Side-chain edits in a minibinder directed at a PfkB family kinase

The target is a PfkB family carbohydrate kinase from Bacilli.

Target sequence: MYTCTLNLAIDLFIETDSLKPFVVNRTKDDDIQANGKGVNVSLVLKMLGICNTALGFKAGFTGQYIEDFLKEKEISSDFIEVPGLTRINVFTQVNDAQEEFKLVNKGPVIPNESIHQFLKQIEQLKAGDFLCVSGSLPRGISQDILVEIARRCYNQKVSLVIDSSCQE

Starting binder sequence: SGPPLILIYDSEDNDDYFSEAKELRAKVNNEQPLIVIVRDGKKIKIYLIDEDDNTYEKEIESEEDDNTIIAIIIVIAELLQ

The two are predicted to dock like this:
Amino acid sequence: MYTCTLNLAIDLFIETDSLKPFVVNRTKDDDIQANGKGVNVSLVLKMLGICNTALGFKAGFTGQYIEDFLKEKEISSDFIEVPGLTRINVFTQVNDAQEEFKLVNKGPVIPNESIHQFLKQIEQLKAGDFLCVSGSLPRGISQDILVEIARRCYNQKVSLVIDSSCQE
Amino acid sequence: SGPPLILIYDSEDNDDYFSEAKELRAKVNNEQPLIVIVRDGKKIKIYLIDEDDNTYEKEIESEEDDNTIIAIIIVIAELLQ
Repeated sequence: MYTCTLNLAIDLFIETDSLKPFVVNRTKDDDIQANGKGVNVSLVLKMLGICNTALGFKAGFTGQYIEDFLKEKEISSDFIEVPGLTRINVFTQVNDAQEEFKLVNKGPVIPNESIHQFLKQIEQLKAGDFLCVSGSLPRGISQDILVEIARRCYNQKVSLVIDSSCQE
Repeated sequence: SGPPLILIYDSEDNDDYFSEAKELRAKVNNEQPLIVIVRDGKKIKIYLIDEDDNTYEKEIESEEDDNTIIAIIIVIAELLQ
């Protein structure tokens, strides 16, 4: 069983009572989570007693954080390292206004050689395996990747699940 | 016929999911089974589309309106049986 988050992320959750422009705002609370869509699939599979390996592209210390988080949960990973920094998304709750701000960052650009490496990983999957692909596409990867993944899964007799977030 | 291609959609984000799913299958081979899972509020609709485009439908009600993970688990549980 394999999961893949194409554009890994750390989510930074911020709670504040007010958010005013042009001043220093001091938050009430903050929390960091490795809760990308494919990472959450891996966590739920682990809770169900299903062994799984997380695939995707990691970059810098934030990517390492996600890999270490999965290792602590006894979930295997085989991320491809790329230049840059795995993105941090920022979600801010403003209590006084009952407003939520979602800042979704772009993440690293995936080099063509890393895309080729990833497709080679897919070619090594075994008949009867499952691959679940989720999350938005990172920079450097077009929607054509979904066809390339699906063709390889078909040829390898691997069952493929694609979440619609990959097609946005 | 080969392994199924399983595609998960949210009805609020996509009105054309059958066409998109069939187009992807056609670019791969056009012969494998297609499973289309659609989240529609608290309902999860599961469509099995066979090689001849015969469509079979099943509906499941979920307490979690936006939880894509529940849809994935249901598909995995059905395939593991």

All structures and binding effects described here were inferred by computation, not observed in experiments.

Candidate 1. K27M/V28Q/N29W was predicted to weaken binding greatly relative to the starting design, which served as the reference. In the binder's first helix, Met27 preserved the contacts of Lys27, but Gln28 lost valine's contact with target Tyr154, despite hydrogen bonding to the target's Arg151 backbone. Trp29, in the following loop, also left Tyr154, so poorer coverage of that ring was a plausible cause.

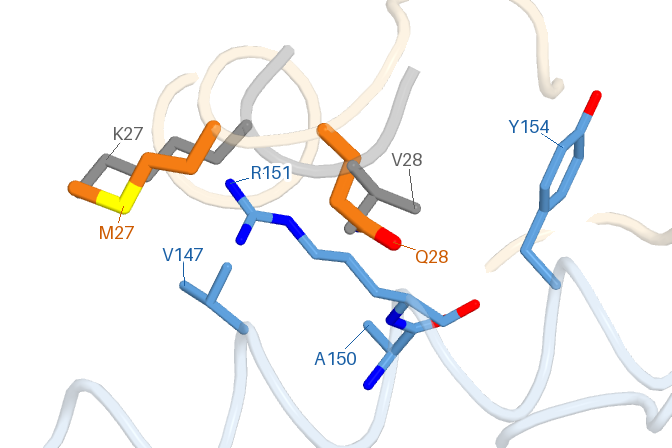
V28Q and K27M beside target Val147, Ala150, Arg151 and Tyr154, with old side chains gray, new ones orange and target residues blue. Only one of the repeated predictions is pictured each time, with dashes for its possible hydrogen bonds; only those that persist from model to model count as bonds in the text.

Candidate 2. With E20D/Q32E/L80F, the modelled interaction got weaker. Binder positions 20 and 80 were marginal to the interface before and after. Loop residue Gln32 had rested against target Tyr154, whereas Glu32 only grazed it, and binder Asn29 also lost that contact. A negative charge may have suited the aromatic surface less than a neutral amide.

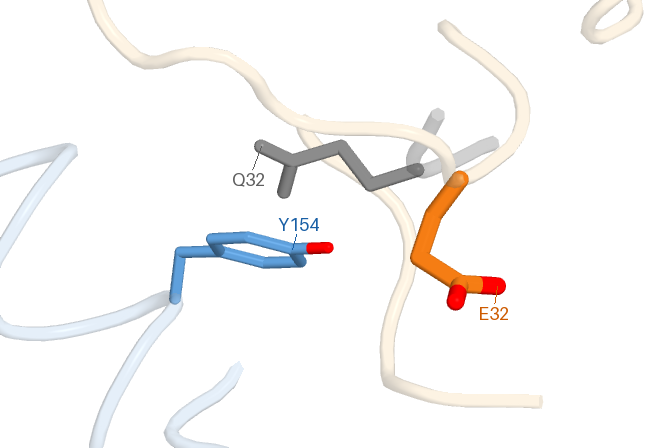
Q32E near target Tyr154.

Candidate 3. I6V/E20R/V28S was inferior by the score. Val6 preserved the first binder strand's backbone hydrogen bonds to target Leu160 and Ile162, and position 20 remained peripheral. Ser28 still met target Ala150 and Arg151 but no longer Tyr154, suggesting that it was too small and polar to replace valine.

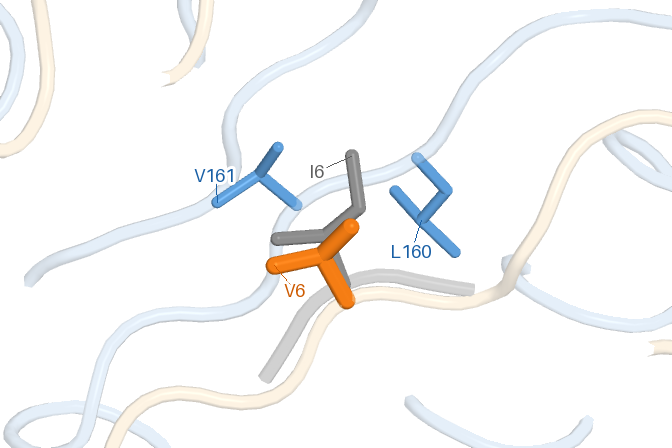
I6V beside target Leu160 and Val161.

Candidate 4. L24M/K27Y/V28R was predicted to impair binding severely. Met24 and Tyr27 both stayed against target Val147, but the hydrogen bond from binder position 27 to target Arg151 disappeared. Arg28 also lost valine's contact with Arg151, perhaps because the two positive side chains repelled each other.

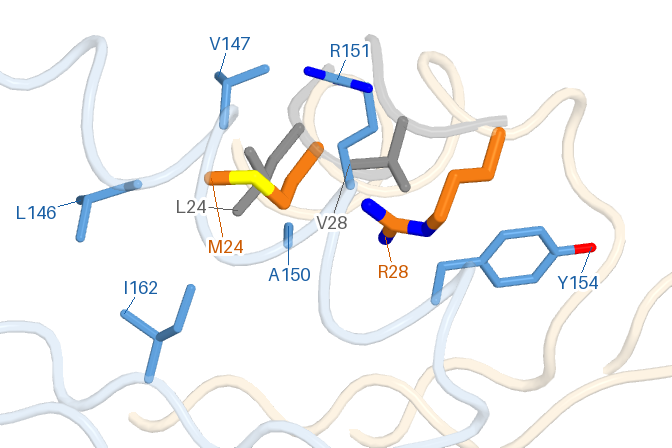
V28R and L24M among target Leu146, Val147, Ala150, Arg151, Tyr154 and Ile162.

Candidate 5. The modelled interaction became much weaker with P3G/L7F/Q32H. Binder Pro3 had nestled against target Tyr154, Lys157 and Val158; glycine, flexible and lacking a side chain, held none of them. Binder Val28 and Asn29 also left Tyr154. These losses probably outweighed Phe7's added reach to target Gln167, even though His32 stayed on the tyrosine.

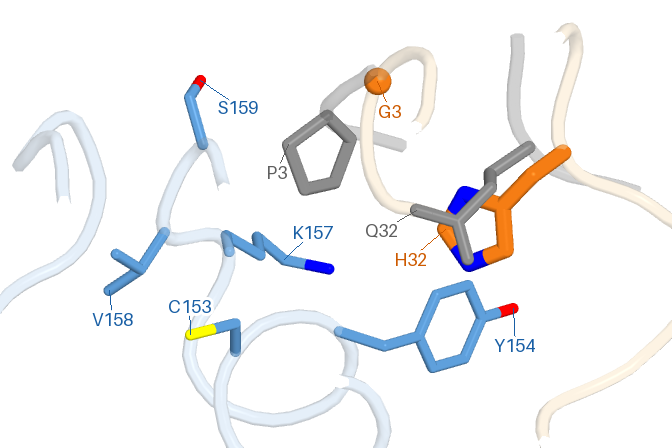
P3G and Q32H near target Cys153, Tyr154, Lys157, Val158 and Ser159.

Candidate 6. D13K/N30A/R39K was predicted to strengthen binding and became the reference. Binder loop residue Asp13 had lain near the like-charged target Glu168. Lys13 removed that repulsion, hydrogen bonded to the target's Ser165 backbone and lay against Gln167, while binder residues 8 to 10 gained contacts with target Ser164 and Ser165. Positions 30 and 39 stayed off the interface, making the charge reversal the likeliest explanation, although it was not tested alone.

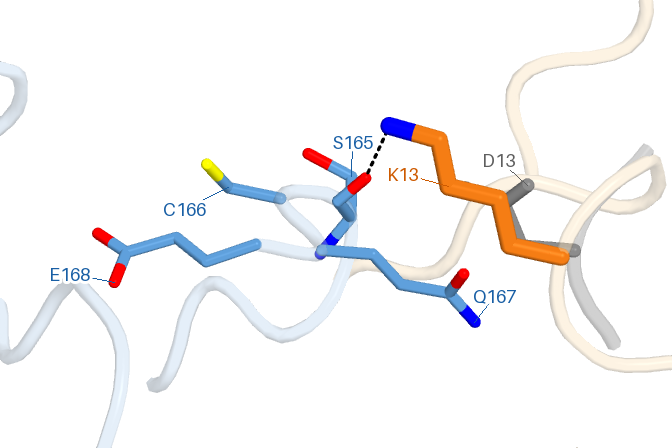
D13K beside target Ser165, Cys166, Gln167 and Glu168.

Candidate 7. S1L/P3A/L5I proved inferior to the new reference by the score. Leu1 made no lasting contact, and Ala3 gave up proline's hold on target Tyr154, Lys157 and Val158. In the binder's first strand, Ile5 only brushed target Leu160, which leucine had engaged well, suggesting that shape mattered as well as hydrophobicity.

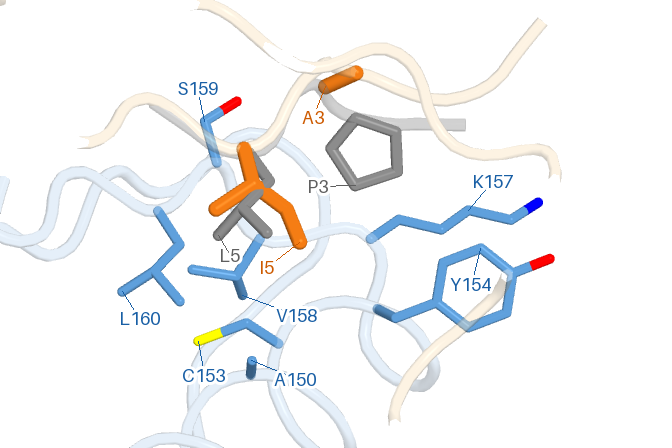
P3A and L5I near target Ala150, Cys153, Tyr154 and Lys157 through Leu160.

Candidate 8. Y9E/V75A/Q81E was predicted to weaken binding. Glu9 largely lost tyrosine's contact with target Ser164, and nearby binder residues let go of target Ser165. At the binder's C-terminus, Glu81 lost glutamine's contact with target Phe130 and its hydrogen bond to Ser159. Ala75 reached target Val161, but this apparently did not offset the two new acids.

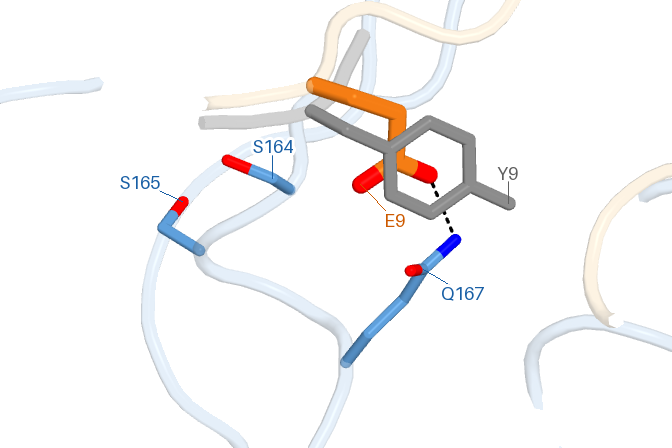
Y9E near target Ser164, Ser165 and Gln167.

Candidate 9. L5D/L24F/A71Y weakened the modelled interaction. Phe24 spread beyond target Val147 to Leu146, Ala150 and Ile162. However, Asp5 scarcely met the nonpolar target Leu160, and Tyr71, in the binder's second helix, lost most of alanine's fit against target Val44 and Leu45. Charge at the first site and bulk at the second were both plausible liabilities.

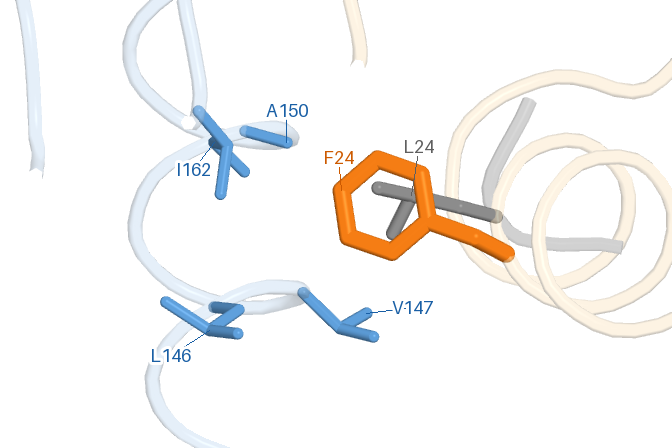
L24F among target Leu146, Val147, Ala150 and Ile162.

Candidate 10. G2P/P4K/I72T was superior by the score and was carried forward as the reference. Pro4 had only skimmed target Ser159 and Leu160, whereas Lys4 hydrogen bonded to both through its backbone. Proline lacks a backbone NH, so replacing it probably let the strand pairing extend. Pro2 and Thr72 made no persistent target contacts, though indirect contributions could not be excluded.

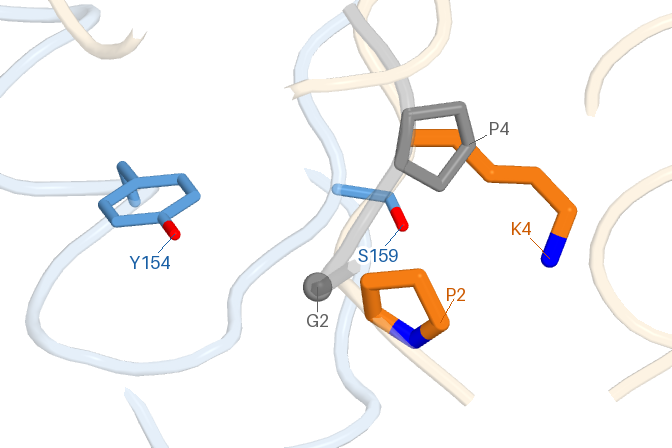
P4K and G2P near target Tyr154 and Ser159.

Candidate 11. Predicted binding was sharply impaired by N29G/K43P/I73L. Gly29 gave up asparagine's hydrogen bond to target Tyr154, binder Gln32 left that ring, and binder Asp66 approached the like-charged target Asp163. Pro43 and Leu73 lay off the interface, but a proline in the binder's third strand might have disturbed its fold.

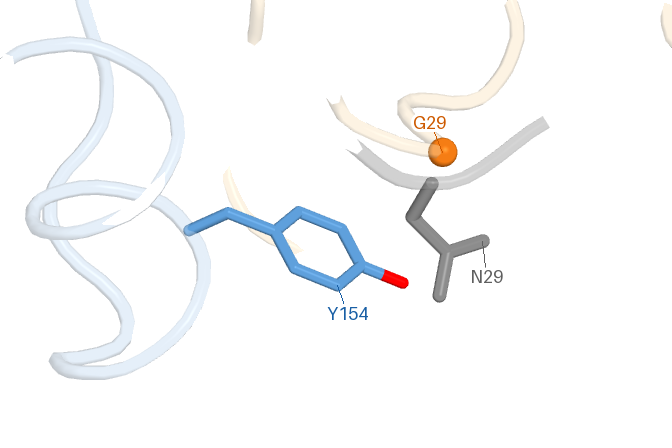
N29G beside target Tyr154.

Candidate 12. L5F/I8F/V28E was markedly inferior by the score, and no reliable binding arrangement emerged, so its contacts could not be read. In the reference, binder Leu5 and Ile8 met target Leu160 and Val161, while binder Val28 lay against a target helix. Two bulky rings and an acid may have been too much for these close-fitting sites.

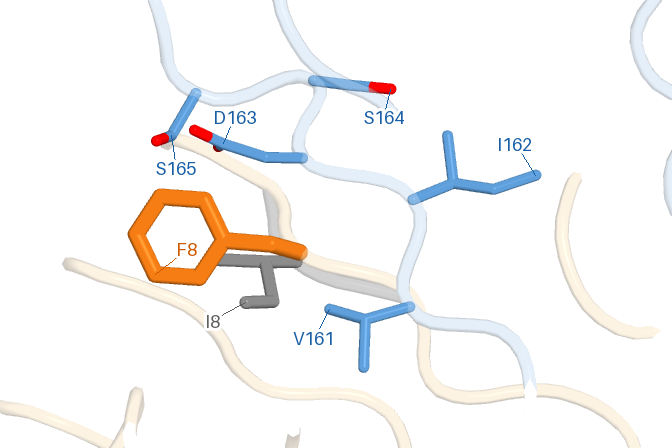
I8F overlaid on the reference complex, near target Val161 through Ser165.

Candidate 13. L24F/N29G/L79M left predicted binding essentially unchanged, and the reference was retained. Phe24 again widened its contacts around target Val147, and Met79 stayed off the interface. Gly29 lost target Tyr154, but binder Ala30 now met the ring. Either the gains compensated for the glycine, or N29G was not the main problem in candidate 11.

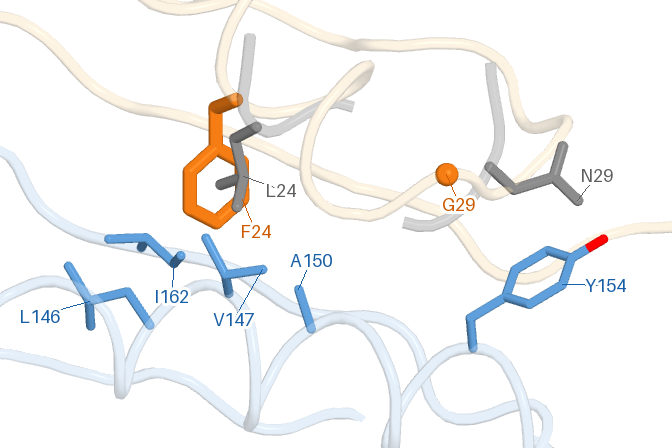
L24F and N29G near target Leu146, Val147, Ala150, Tyr154 and Ile162.

Candidate 14. With L5F/I8M/Y9L, all in the binder's first strand, the modelled interaction got far weaker. Phe5 added contact with target Ile162. Met8 kept the backbone pairing but lost isoleucine's contact with target Val161, and Leu9 made only glancing contact with target Ser164. Backbone hydrogen bonds therefore seemed insufficient without well-fitted side chains.

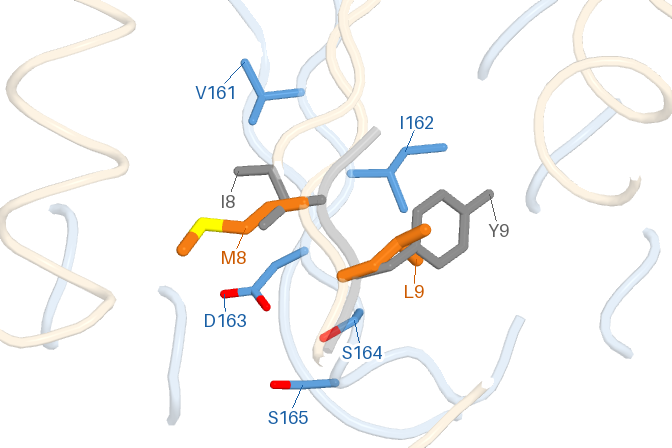
I8M and Y9L along target Val161 through Ser165.

Candidate 15. K4E/K27G/V28D was predicted to weaken binding substantially. Glu4 retained the hydrogen bonds to target Ser159 and Leu160, as expected for backbone interactions. Gly27 and Asp28, however, lost their predecessors' contacts with target Val147, Ala150, Arg151 and Tyr154. Both are poor helix formers with little nonpolar surface, which probably explained the loss.

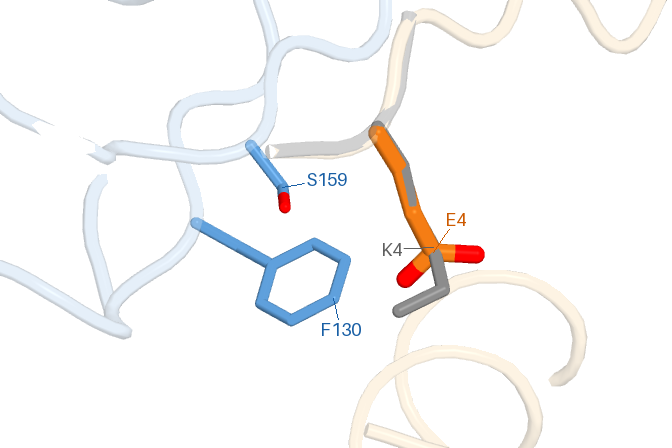
K4E near target Phe130 and Ser159.

Candidate 16. By the score, P3Y/K4W/I70N was inferior. Trp4 also preserved the backbone bonds, but Tyr3 lost proline's contact with target Val158. In the binder's second helix, Ile70 had covered target Val41 and Asp163; Asn70 left the valine and hardly reached the aspartate, suggesting a need for a nonpolar side chain.

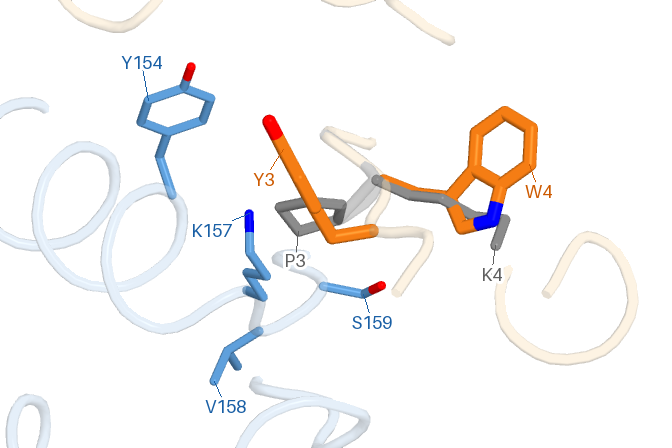
P3Y and K4W near target Tyr154, Lys157, Val158 and Ser159.

Candidate 17. V28Y/I70N/A71V was predicted to impair binding, and the binder shifted on the target. Tyr28 retained valine's three partners, although binder Lys27 lost its hydrogen bond to target Arg151. Asn70 and Val71 both withdrew from the target, abandoning Val41, Val44, Leu45 and Asp163. A poorly seated second helix was one plausible cause.

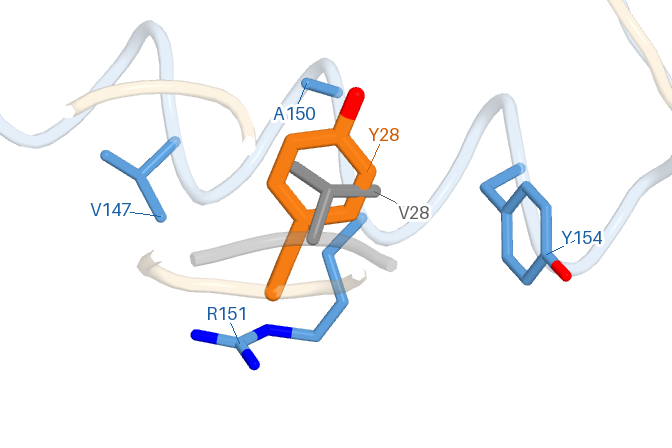
V28Y beside target Val147, Ala150, Arg151 and Tyr154.

Candidate 18. P3S/D66N/E78L made no appreciable difference to the modelled interaction and was not adopted. Ser3 left target Tyr154 but kept Lys157 and Val158, so proline appeared replaceable. Asn66 gave up aspartate's salt bridge to target Lys37, while Leu78, like glutamate, lay against target Phe130. The salt bridge was either dispensable or offset by other changes.

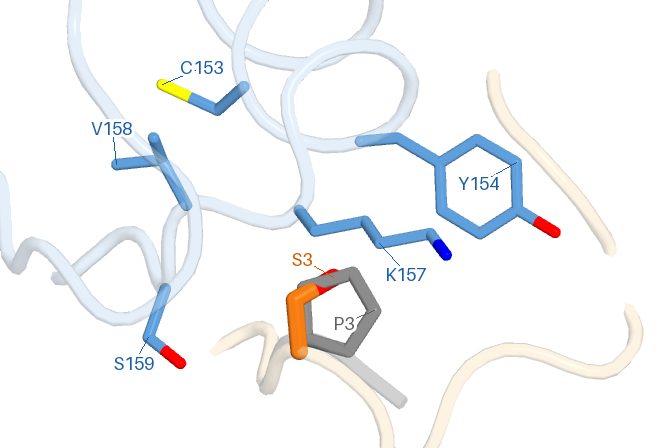
P3S near target Cys153, Tyr154, Lys157, Val158 and Ser159.

The best design was candidate 10, which carried G2P/P4K/D13K/N30A/R39K/I72T. It was superior to the starting design by the score, and its interface was predicted with confidence.

Final binder sequence: SPPKLILIYDSEKNDDYFSEAKELRAKVNAEQPLIVIVKDGKKIKIYLIDEDDNTYEKEIESEEDDNTIIATIIVIAELLQ

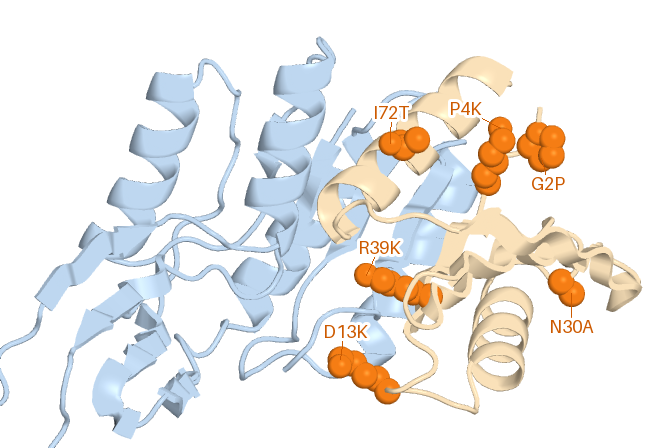
The whole final complex, with the target pale blue, the binder pale orange and side chains that differ from the start shown as orange spheres.

For this target, the predictions favored a binder strand paired with target Leu160 through Ser164 and supported by two helices. Along that strand and its flanking loops, they favored a backbone NH at binder position 4, aliphatic Leu5 and Ile8 against target Leu160 and Val161, Tyr9 at target Ser164, and lysine rather than an acid at position 13, near target Glu168. Position 3 did best with a compact side chain that reached both target Lys157 and Val158.

In the binder's first helix, the predictions favored a hydrophobic residue at 24, Lys27 against target Val147, and Val28 among target Ala150, Arg151 and Tyr154; every candidate that replaced Val28 scored lower. In the second, they favored nonpolar Ile70 and small Ala71 against target Val41, Val44 and Leu45, with neutral Gln81 beyond the helix at target Phe130. They disfavored acids at binder positions 5, 9, 28, 32 and 81, bulk at 71, and edits that stripped contacts from target Tyr154 at several points. Because edits always came in groups, each of these preferences remained an inference.